# Reading an antibody interface with a DUF695 protein

The starting design is an antibody Fv set against a DUF695 domain-containing protein from Variovorax sp. 770b2. Its heavy chain meets a strand and a helix, while its light chain covers nearby loops and reaches another helix. All structures and outcomes here are computed, and none has been tested experimentally.

Target: MYRFLKEFAPGFDKATQPERFTIVWKYQGNRGMPAIAEREHMDAMEDALETADGTGSSVTPVIVSTGNNVRQWIYYVQSRQEFVDRLKVTLQKMPGLPLEVRSERDPEWKTYEAFKASVRD

Starting design: VH: QVQLVQSGAEVKKPGSSVKVSCKASGGGFNGHRISWVRQAPGQGLEWMGSILAILDFANYAQKFQGRVTITADESTSTAYMELSSLRSEDTAVYYCARLPGTGLRHWGQGTLVTVSS VL: DIQMTQSPSSVSASVGDRVTITCRASQGFSNYFNWYQQKPGKAPKLLIYAANNLQSGVPSRFSGSGSGTDFTLTISSLQPEDFATYYCQQNYGYSTFGQGTKVEIK

Backbone model:
């Protein structure tokens, strides 16, 4: 199961958001899907992270995948450090979440472009 | 291949502090959580806390809250656990363990800390 | 905090026996239960993760089951290398280990 960004505003420049973050939440679910209560925690974490305002650095959520006992969120961001700070604030409000987090530079958005190419419209 | 190499054994006096290091080789800290687990002689395993190293964000067991500090230095791929106000019951082997996934798959060799007067 | 009660504290068994170890959480939280084997002088080794998933390289005689608050590790036919101490762990951001079960030669 996927959600992904299909369309961009005119003039959107991917190169201004070169840092790719991947947030991983592994769960033990039913037929590879999370239980309702755990999904609600995942959704609350996502909402808190994505509605946090307004330091001025850009954050673009591009892919959310859920299945096979794993949920992943992929973001492209302008500032690595500002996104780290935003994520820390979120985790302080929601302690004990079973997350793994990685960051890579990807100024050409290769991960997003490969995913988009693999998905039939 | 991931290896976790810990600092050497230490002998400490009651009331002092100890800081144990855990260096990752073969992969760094990106994408991983580092946990600290101790085991007193003849006793079971006791989780102390963990850190998301890329964020420098730690969670602690309630028993150790206020006495333990877990930190990480991403540039050297090294995590640290510092335990203060040492008592004789803190004599234990201290392990770091790396969590790719839900289980503690990679473990350091352990660091013996002996607290004696 | 969640308390983990592991039973029995020890098992005296012979090669070929079926061994069952149970672990109970003080409250249901998630199915993030792991099982570890530890031999004297060595770091623990992961056997089972997420209640019932066998870690790579672990023999198929090991299996895990359970959900909610009650979890079980089973060794279907005990081998000489299986004499060790076994620990359960609940691991959902915060973690707690059971007190351990020593499996000994009868």

Binder residues carry H: (heavy) or L: (light), and target residues have no prefix. Numbering is sequential along each chain.

H:G31 pairs its backbone with V101, H:L55 and H:F57 lie along the helix spanning V84 to Q92, and L:Y32 and L:Y92 rest against P98. Each design mutates the template, meaning the best design so far.

## The helix contact and the light-chain loops

What do H:F57Y and H:P100D do together?

Prediction: This design is a better predicted binder and becomes the template. H:Y57 keeps the ring's helix contacts and adds a hydrogen bond to the L91 backbone, while H:D100 only grazes E100. H:H32 gains a hydrogen bond to E100, although H:N30 loses R102 and S103. Neither mutation can be credited alone.

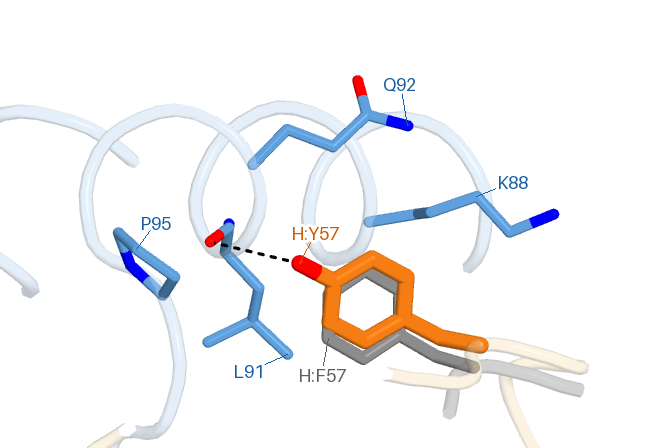
H:F57Y beside K88, L91, Q92 and P95, with the old side chain gray, the new one orange and target residues blue. Dashes in these pictures mark polar contacts in a single prediction; the text goes by what most predictions agree on, which may be fewer bonds.

How does L:F29Y fare?

Prediction: Expected binding is about the same, so the template stays. Neither ring makes a lasting contact with the target.

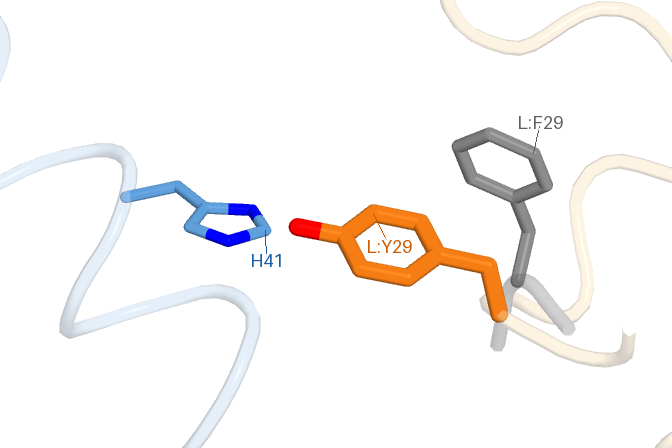
L:F29Y near H41.

What follows from H:Y57W with L:Y32K?

Prediction: A much weaker binder is expected. H:W57 still lies on the helix but loses the L91 hydrogen bond. L:K32 trades tyrosine's hydrogen bonds to W25 and E38 for an E38 salt bridge, and H:D100 sits near the similarly negative E100. The bridge apparently cannot offset these changes.

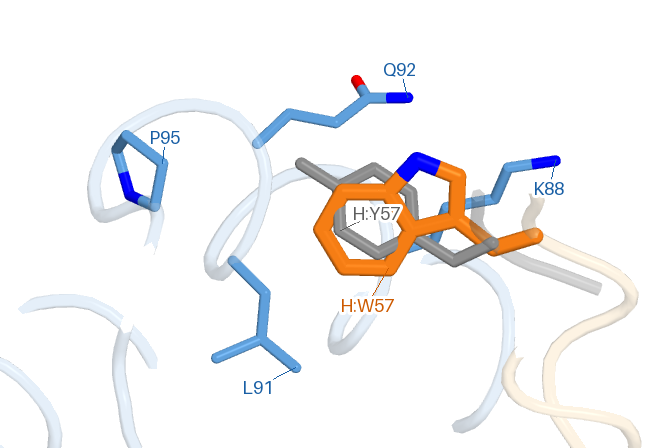
H:Y57W beside K88, L91, Q92 and P95.

## Around CDR-H2 and CDR-L2

What happens with H:L52G?

Prediction: It is a far poorer predicted binder. Leucine only brushes L99 and V101, yet the mutant cannot be placed reliably on the target. Those contacts explain little, though glycine may loosen the loop.

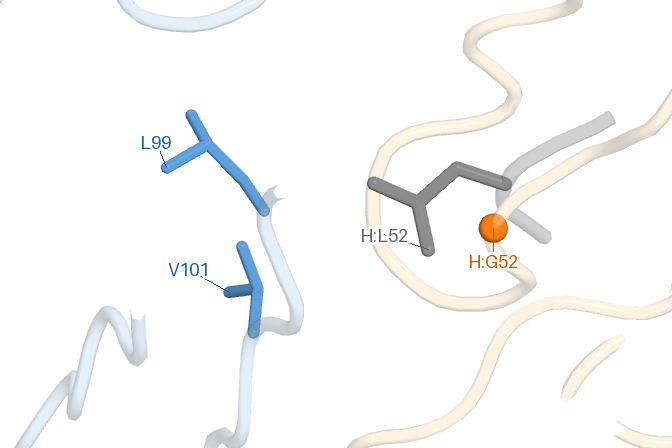
H:L52G near L99 and V101.

Does L:N53S change anything?

Prediction: Expected binding is essentially unchanged, and the mutation is left behind. The shorter serine loses the hydrogen bond to Q28, suggesting that this bond is dispensable.

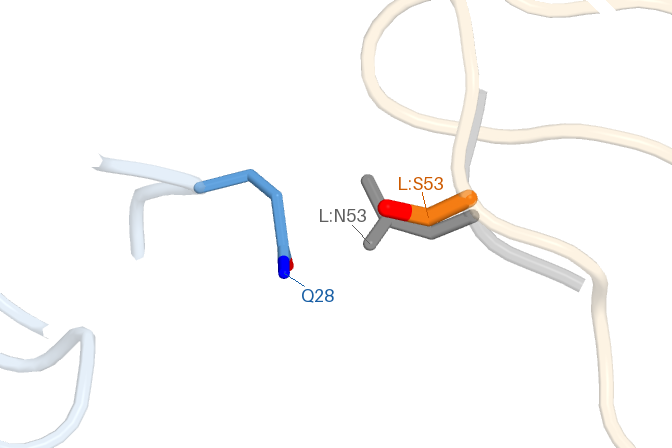
L:N53S beside Q28.

How do H:L55G and L:Y92F fare together?

Prediction: The design is expected to be a much weaker binder. H:G55 gives up leucine's packing against V84 and L87, and H:H32 loses E100. L:F92 keeps P98 but drops the hydrogen bond to H41. Lost hydrophobic contact is a plausible cause, but this pair cannot separate the effects.

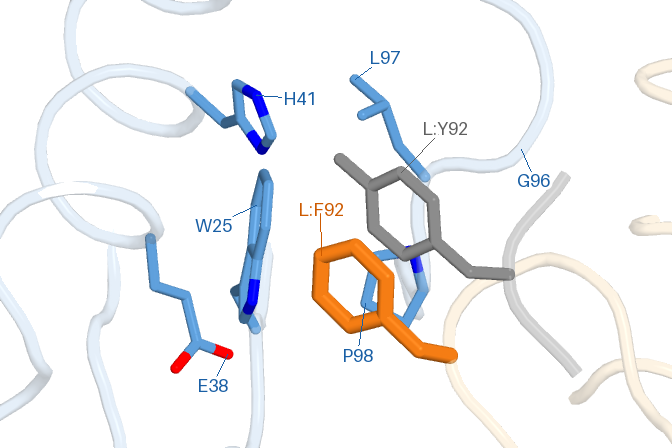
L:Y92F among W25, E38, H41 and P98.

What does H:D56Q do?

Prediction: It is a comparable predicted binder, so the template stands. Both side chains merely skim K88, which may be why removing the charge matters little.

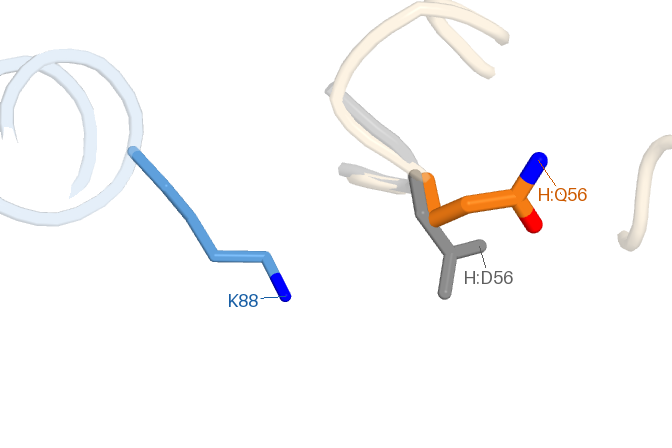
H:D56Q near K88.

## The target's strand and the loop leading into it

What comes of H:D100P with L:Y94Q?

Prediction: The result is a far poorer predicted binder. H:D100 and L:Y94 make only glancing contact with E100 and P95, respectively, yet the mutant has no dependable binding pose. These contacts do not explain the drop.

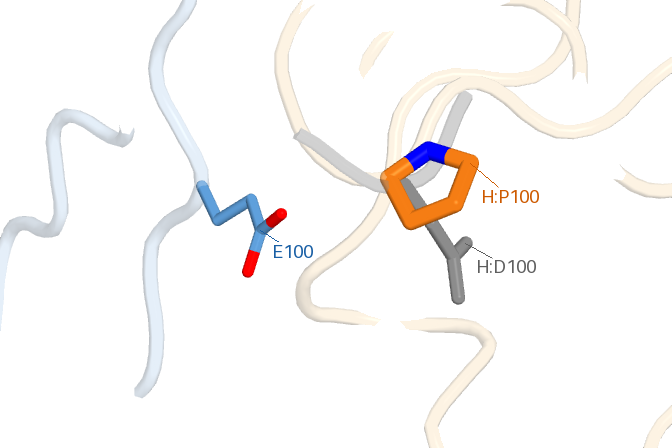
H:D100P near E100.

What about H:G31I with H:L55N?

Prediction: Much weaker binding is expected. In the template, H:G31 pairs with the V101 backbone and H:L55 covers V84 and L87, whereas the mutant's placement is uncertain. Branched isoleucine might crowd the strand, and polar asparagine might suit the hydrophobic patch poorly.

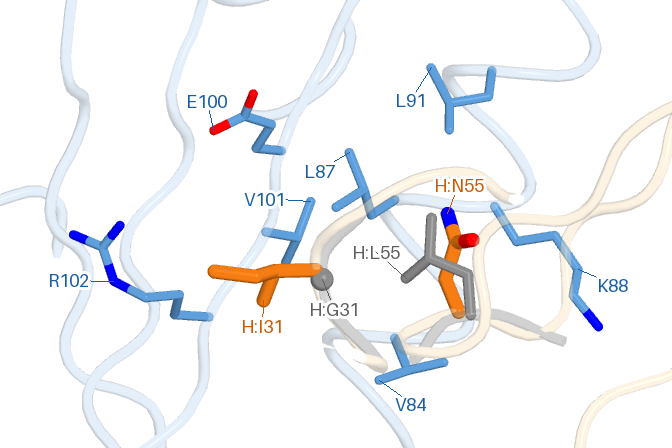
H:G31I and H:L55N laid onto the template's pose, near V84, L87, K88, V101 and R102.

How does the template respond to L:Y92Q and L:G93W?

Prediction: This is a much poorer predicted binder. L:Q92 loses the ring's contact with P98, while L:W93 reaches P95 but loses glycine's backbone hydrogen bond to G96. Either loss could loosen the hold on this loop.

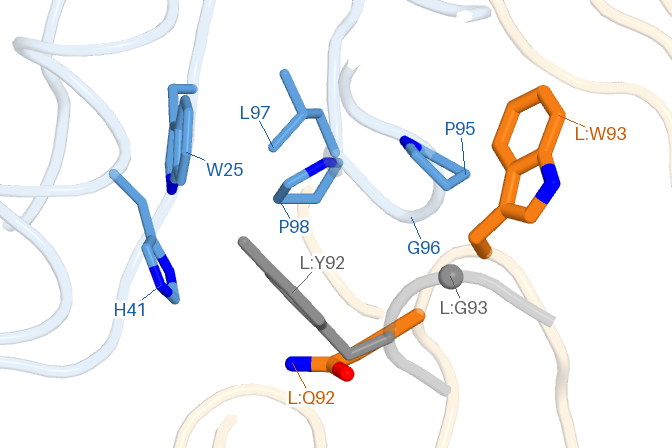
L:Y92Q and L:G93W among W25, H41, P95, G96 and P98.

What does L:Y92F do alone?

Prediction: It is expected to be a stronger binder and becomes the template. Without its hydroxyl, the ring gives up the H41 hydrogen bond and nestles against W25, H41 and P98, suggesting that this site prefers nonpolar packing. This also points to H:L55G as the likely liability in the earlier pairing.

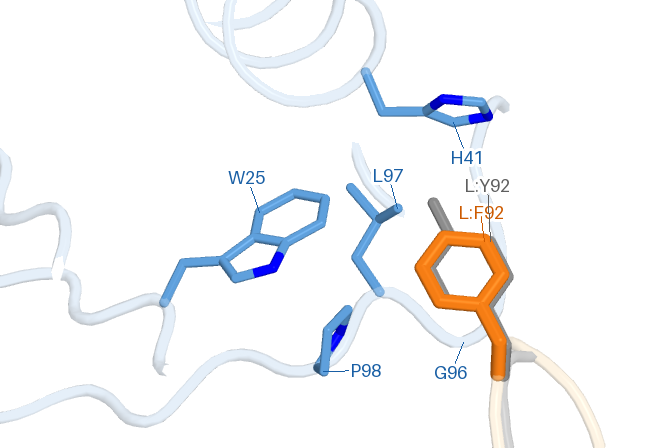
L:Y92F among W25, H41, L97 and P98.

What happens when H:G31S accompanies H:Y57F?

Prediction: The pair gives a better predicted binder, and both mutations are carried forward. H:S31 preserves the backbone bond to V101 and adds contact with R102. H:F57 loses the L91 hydrogen bond but stays on the helix. H:R33 also bonds to the L97 backbone, and H:L52 settles against V101. Each mutation's share is unknown.

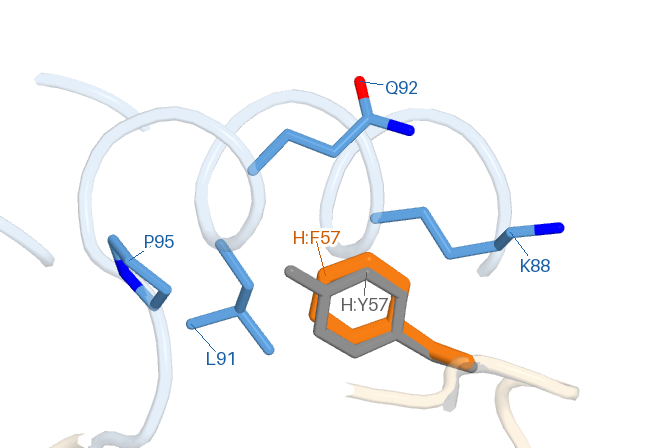
H:Y57F beside K88, L91, Q92 and P95.

## Around CDR-L1 and CDR-H1

What is the effect of H:R33M with L:Y32N?

Prediction: A weaker binder is expected. Methionine cannot replace arginine's hydrogen bond to the L97 backbone, and L:N32 loses the W25 bond and most contact with E38. A new salt bridge from H:D100 to K26 apparently does not compensate.

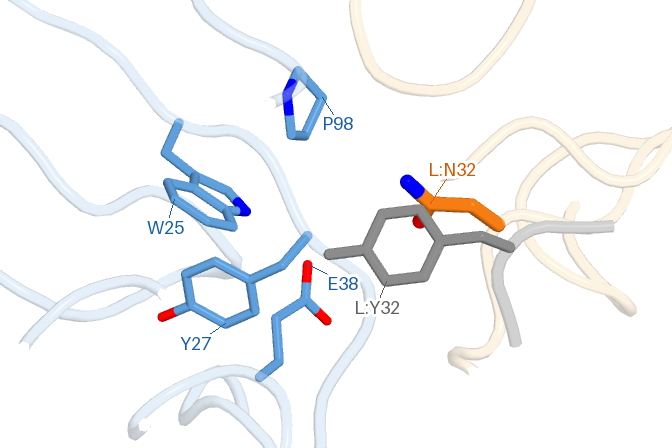
L:Y32N among W25, Y27, E38 and P98.

How do L:Y32K and L:Y49R fare?

Prediction: They make a far poorer predicted binder. L:K32 forms a salt bridge with E38 but loses W25, while L:R49 leaves Q28 and scarcely reaches K26. Heavy-chain contacts with L97 and V101 also slip. The tyrosines may fit better than flexible, positive side chains, though neither mutation is isolated.

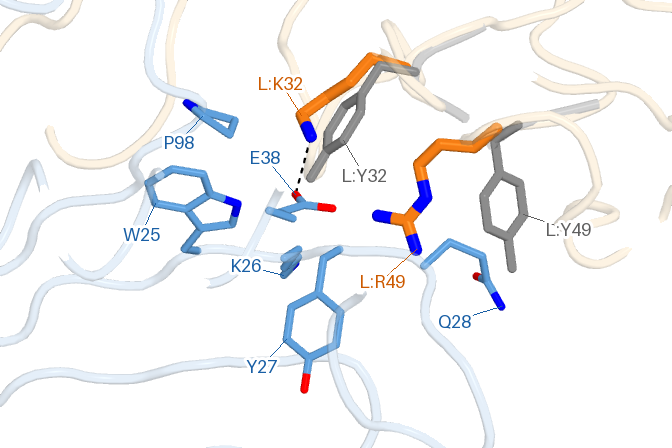
L:Y32K and L:Y49R near W25, K26, Q28 and E38.

Does H:S31N make a difference?

Prediction: Expected binding stays about level, and serine remains. Asparagine keeps the V101 and R102 contacts and adds a hydrogen bond to the V101 backbone, with no evident benefit.

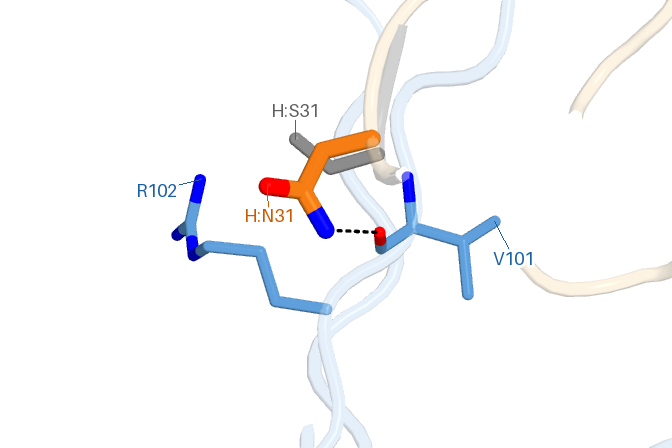
H:S31N beside V101 and R102.

What follows from H:I54V with L:F29I?

Prediction: The design is expected to be a weaker binder. The smaller H:V54 keeps V101 but loses R102. L:F29 lies against A37, E38 and H41 in this template, and isoleucine holds none of them. L:S30 also loses E38, and L:F92 loses W25. Reduced packing at either site could be responsible.

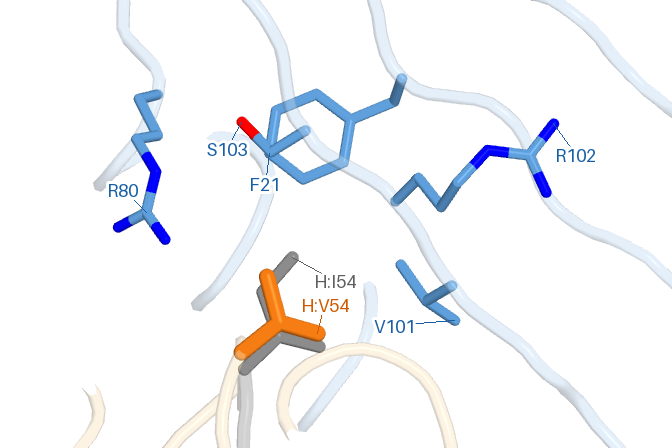
H:I54V among F21, R80, V101, R102 and S103.

What does H:N30D do?

Prediction: It is a similar predicted binder and is not kept. Both residues only graze V101, so the added charge seems to have little to act on.

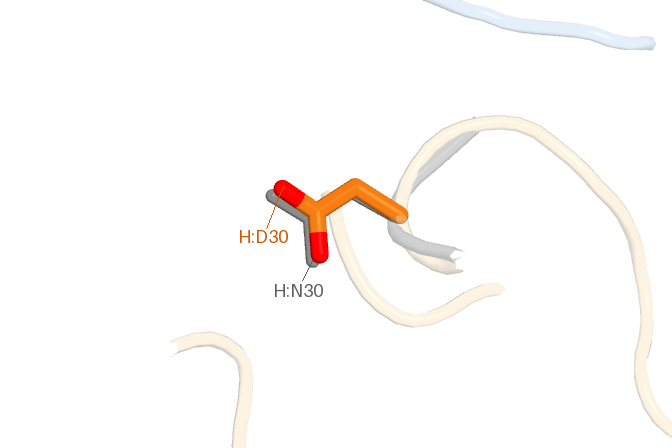
H:N30D, with no target residue close enough to be drawn.

## What the target wants from a binder

The best design is the template formed by H:G31S with H:Y57F, a far better predicted binder than the start, with a confidently modelled interface. Because H:F57 is restored, its net mutations are H:G31S, H:P100D and L:Y92F.

Best design: VH: QVQLVQSGAEVKKPGSSVKVSCKASGGGFNSHRISWVRQAPGQGLEWMGSILAILDFANYAQKFQGRVTITADESTSTAYMELSSLRSEDTAVYYCARLDGTGLRHWGQGTLVTVSS VL: DIQMTQSPSSVSASVGDRVTITCRASQGFSNYFNWYQQKPGKAPKLLIYAANNLQSGVPSRFSGSGSGTDFTLTISSLQPEDFATYYCQQNFGYSTFGQGTKVEIK

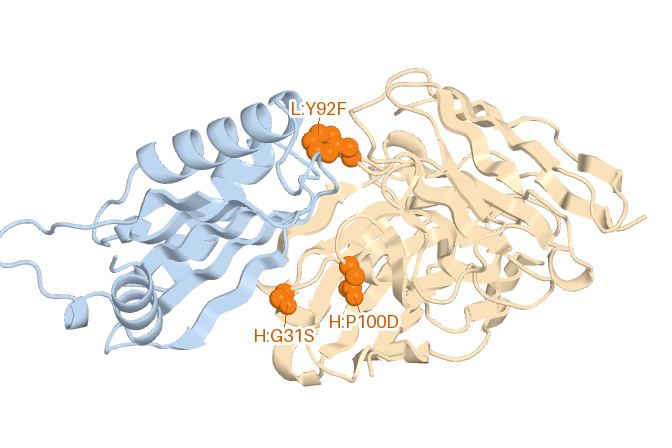
The whole complex, with the target pale blue, the binder pale orange and side chains that differ from the start as orange spheres.

On the heavy chain, the predictions favor hydrophobic cover for the strand and helix: H:L52 and H:I54 at V101, H:L55 at V84 and L87, and phenylalanine or tyrosine at H:57. Serine or asparagine at H:31 maintains backbone pairing with V101, while H:H32 and H:R33 supply hydrogen bonds to E100 and L97. H:D100 appears worth keeping, although it is never changed alone.

On the light chain, they favor aromatic residues: L:F92 against W25, H41 and P98, which has the most direct support, and L:F29 and L:Y32 around E38. L:G93 provides backbone pairing with G96.

They disfavor glycine at H:52 and probably at H:55. Paired mutations also caution against lysine or asparagine at L:32, polar replacements at H:55 and L:92, and bulk at L:93. An extra hydrogen bond or salt bridge does not by itself ensure stronger predicted binding, especially when packing is lost.